# Tuning a minibinder on the strands of a YadA family adhesin

The surface covered by this binder was a broad stretch of β-sheet near the C-terminus of a YadA family autotransporter adhesin from Sutterellaceae. It was mostly nonpolar, with leucines and aromatic rings flanking a low patch of glycines and alanines, and a polar loop at one edge. A 79-residue minibinder lay across it with three helices. All the structures and outcomes described here came from computation, and none was checked by experiment.

Target sequence: GLDQGITFLGEDGYLTTEVTAGENGAVVKIATTQELKNLLANSGNTGDTGNTGGSTGGSTGGSTGGSTGGTSGGSSGWTPTAAQQAAMNGTFENGINVGASGAVTIAAGEGNQAITIQQNNVNMGGNRIQNVGAPIAATDAANKQYVDSTANSLRSKIHDVDRDLRAGVAMAMAVGNLPQAYMPGKSILAMSAGTYHGQGGFALGLSHATNDRNWVFKGAASVDTRGNFGGTLSAGYQF

Starting binder: DELKEMFLAQAARFMTKAKLLIVLKGNLRDAKAIYRAVKSPNAKEGPREYIGLKEEIIEMLEALTDEEFAQMGKEAAKQ

A script chose the mutations. Each candidate was built from the best design so far, called the parent, and compared with it. Residues numbered up to 79 belong to the binder, and all higher numbers to the target.

## The aromatic patch and the leucine cluster

The first candidate carried Y50F, in helix 3, where the tyrosine rested against the target's F217 and L233. Predicted binding was reduced, and the binder could no longer be placed reliably. Only a hydroxyl had been removed, and since it had no evident hydrogen bond to the target, the contacts did not explain the loss.

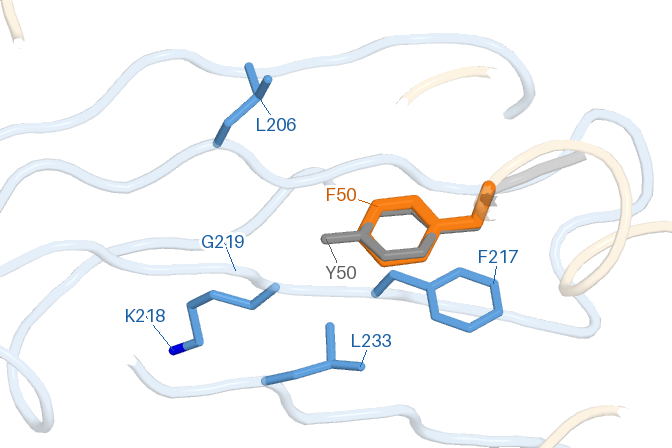
Y50F overlaid on the parent's pose near target F217 and L233, with the old side chain in gray, the new one in orange and target residues in blue. These views use one predicted model apiece and draw its polar contacts as dashes; the text goes by what most predictions agree on, which may be fewer bonds.

Next came Q10F with M15F. Q10, in helix 1, touched the target's M191 and L204, while M15, in the following loop, lay on A221, V223 and F229. Predicted binding was essentially unchanged, so the parent stayed. F10 met L189 and L204, and F15 met A221, S222 and V223 but not F229. The rings seemed to trade one set of contacts for another.

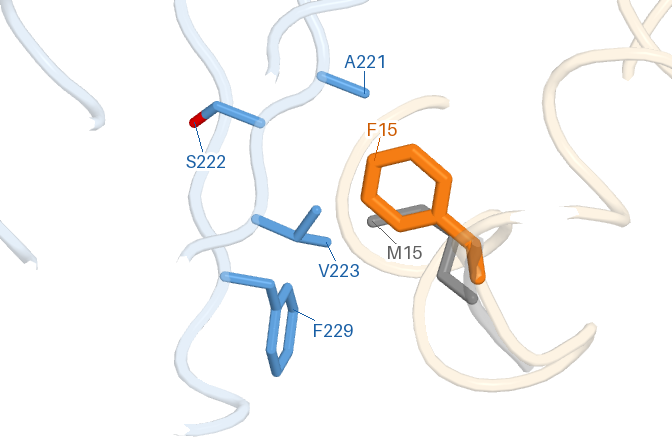
M15F beside target A221, S222, V223 and F229.

P47Y replaced a helix 3 proline that nestled against the target's W215 and F217. This was a poorer predicted binder, with an uncertain position on the sheet. Aromatic neighbors can suit a tyrosine, but they also pack well against proline's compact ring, and there may have been no room for more.

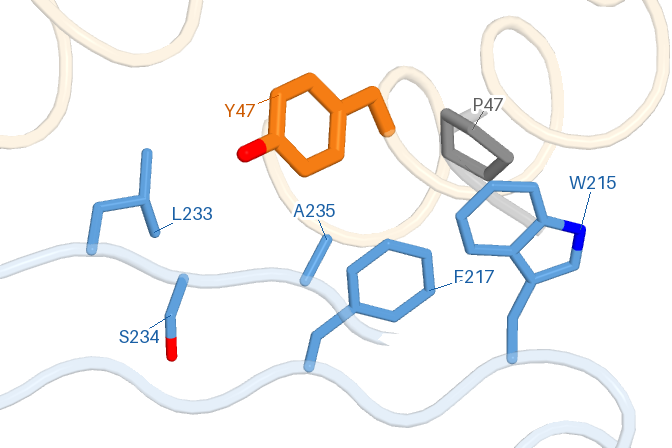
P47Y with target W215, F217 and L233.

Another candidate combined I34L and G46S. I34, in helix 2, leaned on the target's W215, and G46, in helix 3, only grazed T210, W215 and F217. The pair was computed to be unfavorable and gave no dependable binding geometry. Moving a branch point or adding a side chain in place of glycine could each have upset a close fit.

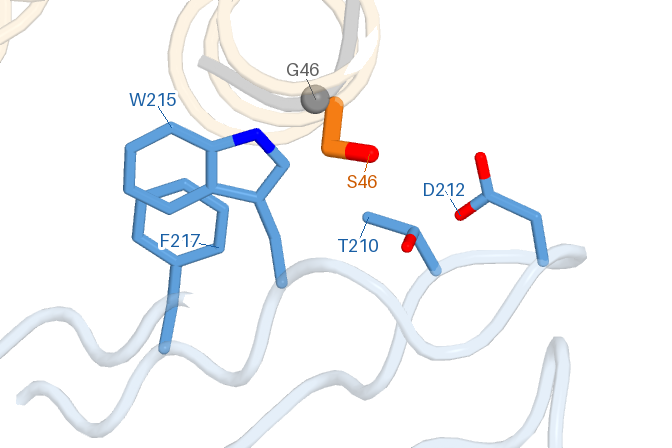
G46S superimposed on the parent's pose near target T210, W215 and F217.

## Helix 2 and the surface around F229

K19R was paired with P47N. The helix 2 lysine hydrogen-bonded to the backbone of the target's G227 and lay along F229, while the proline sat on W215 and F217. The result was a predicted loss, with no clear docking arrangement. A polar asparagine plausibly covered those rings less well than proline, though the bulkier arginine could also have been responsible.

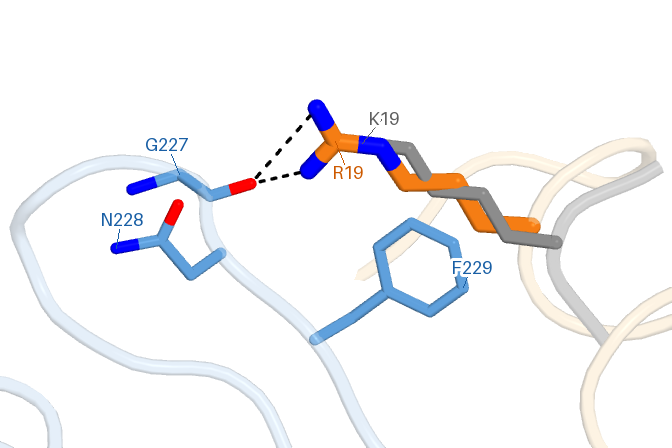
K19R next to target G227, N228 and F229.

K19Q changed that same lysine alone, with its bond to G227 and its packing on F229. Predicted binding was stronger, and this candidate became the parent. Glutamine kept the F229 contact but gave up the hydrogen bond, which was evidently dispensable. A shorter, neutral but still polar side chain may have suited the edge of this nonpolar patch better than a charged one.

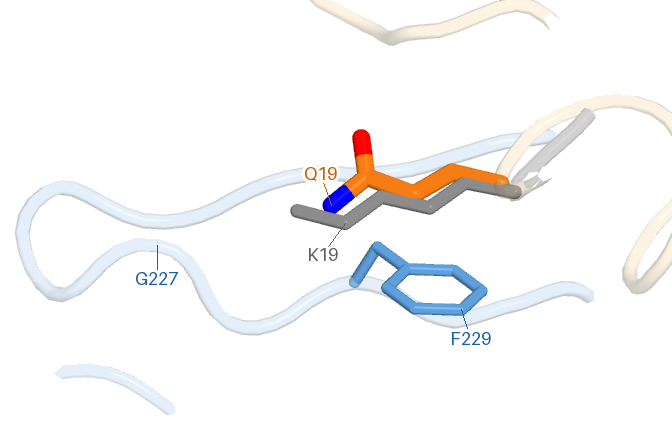
K19Q with target G227 and F229.

One helical turn along, V23F replaced a valine that sat on the target's A221, F229 and G231. Predicted binding was much weaker, and the model could not settle on a placement. Alanine and glycine let a helix approach a sheet closely, so a large ring here probably held the two apart.

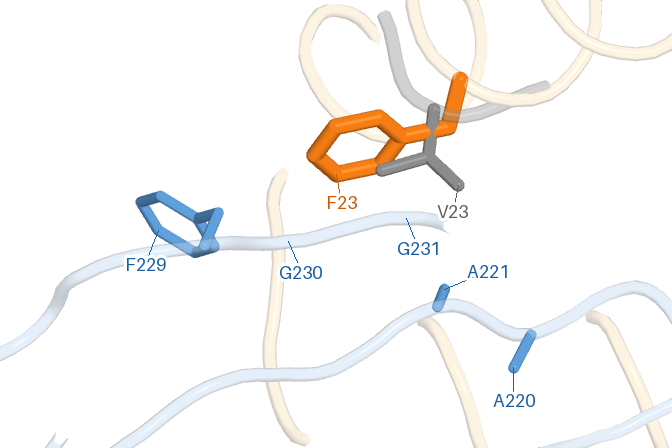
V23F over target A221, F229 and G231.

F14Y and I22L were then tried together. F14, in helix 1, contacted the target's F202 and V223, and I22, in helix 2, contacted F229. The combination was computed to be unfavorable and left the complex poorly defined. It added a hydroxyl among nonpolar groups and reshaped a packing side chain, and this candidate could not separate the two effects.

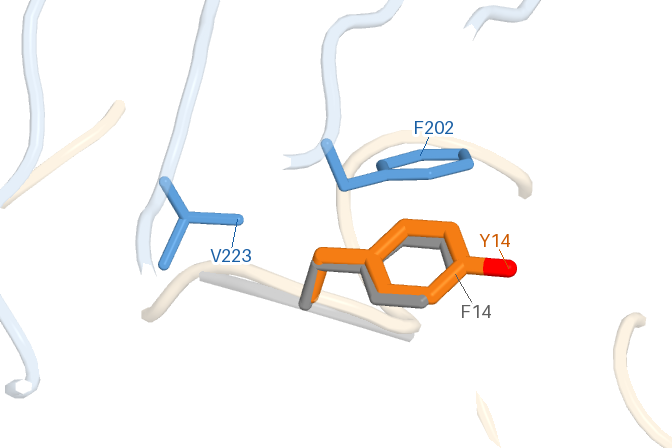
F14Y laid over the parent's pose beside target F202 and V223.

The following candidate joined Q19L, at the glutamine lying on the target's F229, with N42Y, at a helix 3 residue that had no lasting target contact. This brought a large predicted loss and no trustworthy pose. Greater hydrophobicity was no help in this pairing, although the new tyrosine could have been as responsible as the leucine.

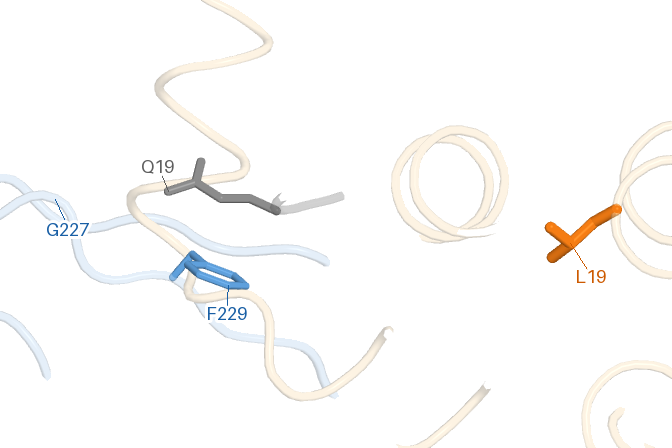
Q19L overlaid on the parent's pose near target G227 and F229.

## Packing against leucines and rings

F7V came with E45Q. F7, in helix 1, spanned the target's L189, L204 and L206, whereas E45, in helix 3, made no consistent contact. Predicted binding was reduced, and the binder's placement became doubtful. Valine was probably too short to cover the leucine cluster, though removing the glutamate's charge may also have mattered.

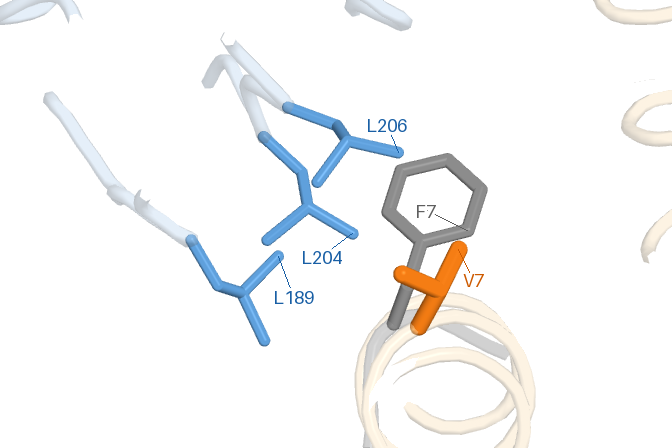
F7V facing target L189, L204 and L206.

I22W and P47F put aromatic residues where isoleucine had met the target's F229 and proline had met W215 and F217. This was a far poorer predicted binder, lacking a well-defined pose. Crowding was a reasonable guess at either site, and at position 47 it agreed with the earlier tyrosine result.

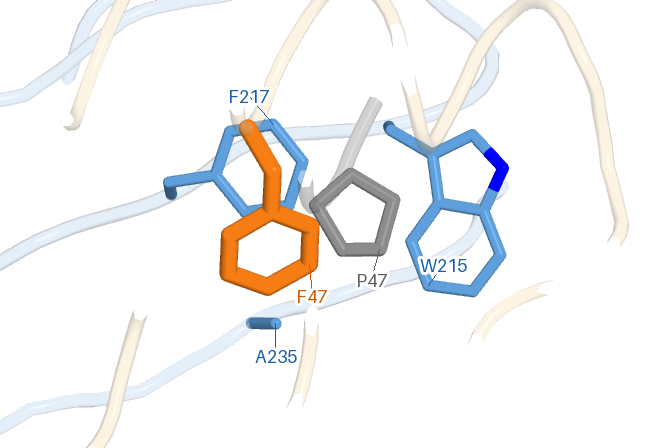
P47F among target W215, F217 and A235.

I22L was then tested by itself, again replacing the isoleucine on the target's F229. Predicted binding fell sharply, and no reliable complex emerged. Leucine and isoleucine are the same size, so the position appeared to depend on shape, perhaps on isoleucine's branch next to the backbone. This mutation could have accounted for the earlier loss with F14Y, leaving that tyrosine's effect unknown.

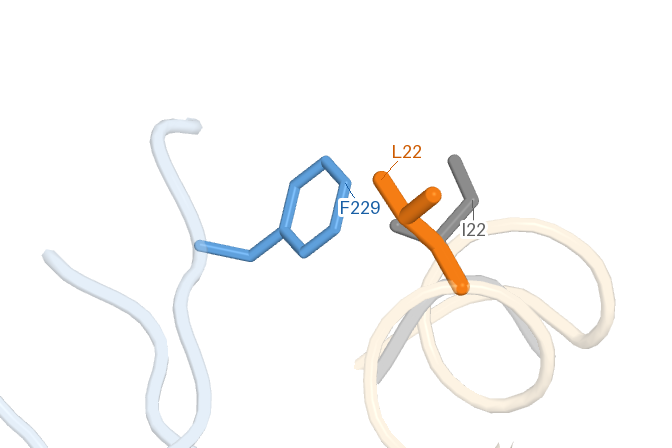
I22L superimposed on the parent's pose against target F229.

## The rim and the middle of the sheet

A43K and L53M both lay in helix 3. A43 hydrogen-bonded through its backbone to the target's W215, and L53 packed against H208. Predicted binding was improved, and both mutations passed into the new parent. K43 kept the backbone bond and also reached Y237, while M53 stayed on H208. Lysine's long hydrocarbon stem can lie along an aromatic ring, and flexible methionine may have fitted the histidine better, but neither was tested alone.

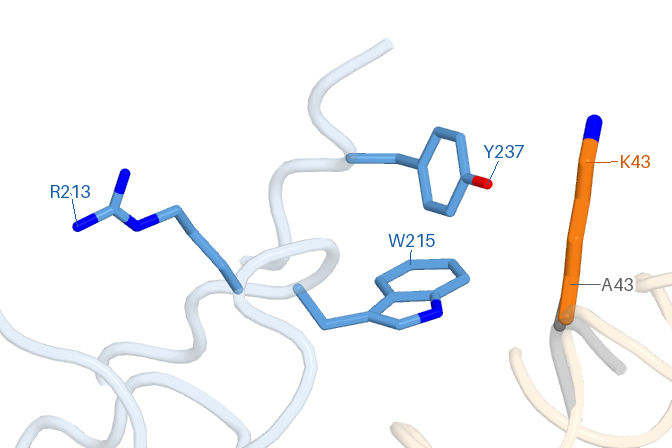
A43K with target R213, W215 and Y237.

F7Y was combined with N27Q. F7 covered the target's L189, L204 and L206, while N27, in helix 2, merely brushed G219, A220, G231, T232 and L233. The candidate showed a large predicted gain and took over as the parent. Y7 retained the leucine contacts. Q27 hydrogen-bonded to the backbone of A220 and T232 and packed on L233. Its extra methylene probably brought the amide within reach of backbone left accessible by small target residues. That was an appealing explanation, but the tyrosine's share could not be separated out.

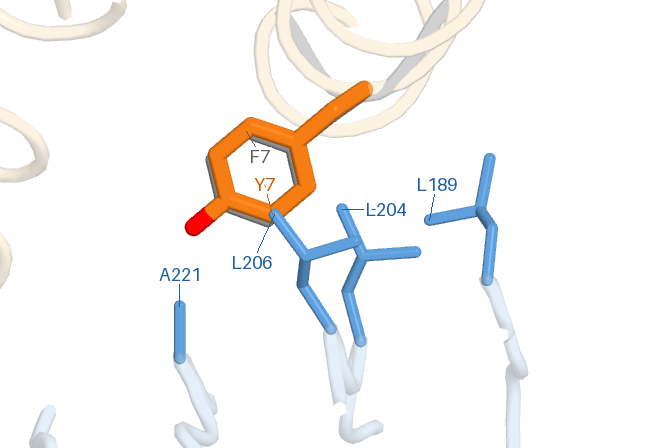
F7Y against target L189, L204 and L206.

Q10L and V38Q swapped polarity in opposite directions. Q10 now touched the target's L204, and V38, in a binder loop, touched W215. Predicted binding was about the same, and neither mutation was kept. L10 added contact with L189, and Q38 remained on W215. Either both positions were tolerant or their effects canceled.

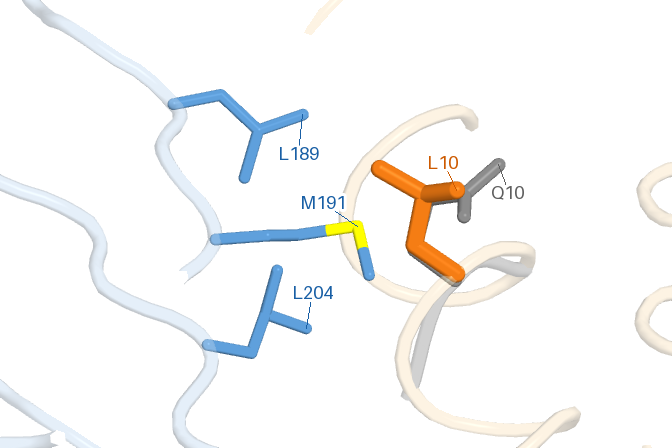
Q10L near target L189, M191 and L204.

## What this surface asks of a binder

The best design overall carried F7Y, K19Q, N27Q, A43K and L53M. It was a far better predicted binder than the starting sequence, with a confidently modelled interface.

Final binder: DELKEMYLAQAARFMTKAQLLIVLKGQLRDAKAIYRAVKSPNKKEGPREYIGMKEEIIEMLEALTDEEFAQMGKEAAKQ

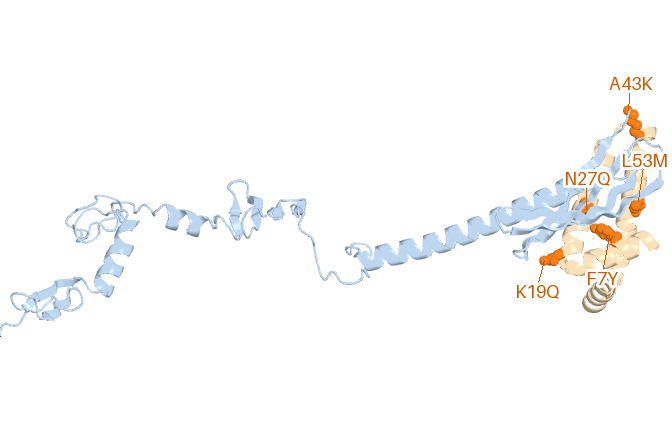
The final complex, with the target in pale blue, the binder in pale orange and side chains that differ from the start as orange spheres.

The predictions favored closely fitted nonpolar packing across the sheet. In helix 1, that meant an aromatic residue at position 7 over the target's L189, L204 and L206, with L3, M6 and F14 alongside. In helix 2, it meant isoleucine at 22 against F229 and a small valine at 23 over A221 and G231. The target's W215 and F217 were best served by the original I34, P47 and Y50, with the tyrosine's hydroxyl intact.

Polar residues were favored where they could also pack or reach a partner. These were a neutral glutamine at 19 beside F229 and, each as part of a pair, a glutamine at 27 bonding to target backbone and a lysine at 43 reaching Y237. At the polar edge, M53 lay on the target's H208, and E49 hydrogen-bonded to H208 and N211. Positions 10, 15 and 38 appeared more forgiving, though they were only varied in pairs.

The predictions argued against aromatic bulk at 23 and 47 and, less certainly, against a small residue at 7. They also warned against assuming that conservative swaps were safe, since I22L and Y50F each weakened predicted binding on their own.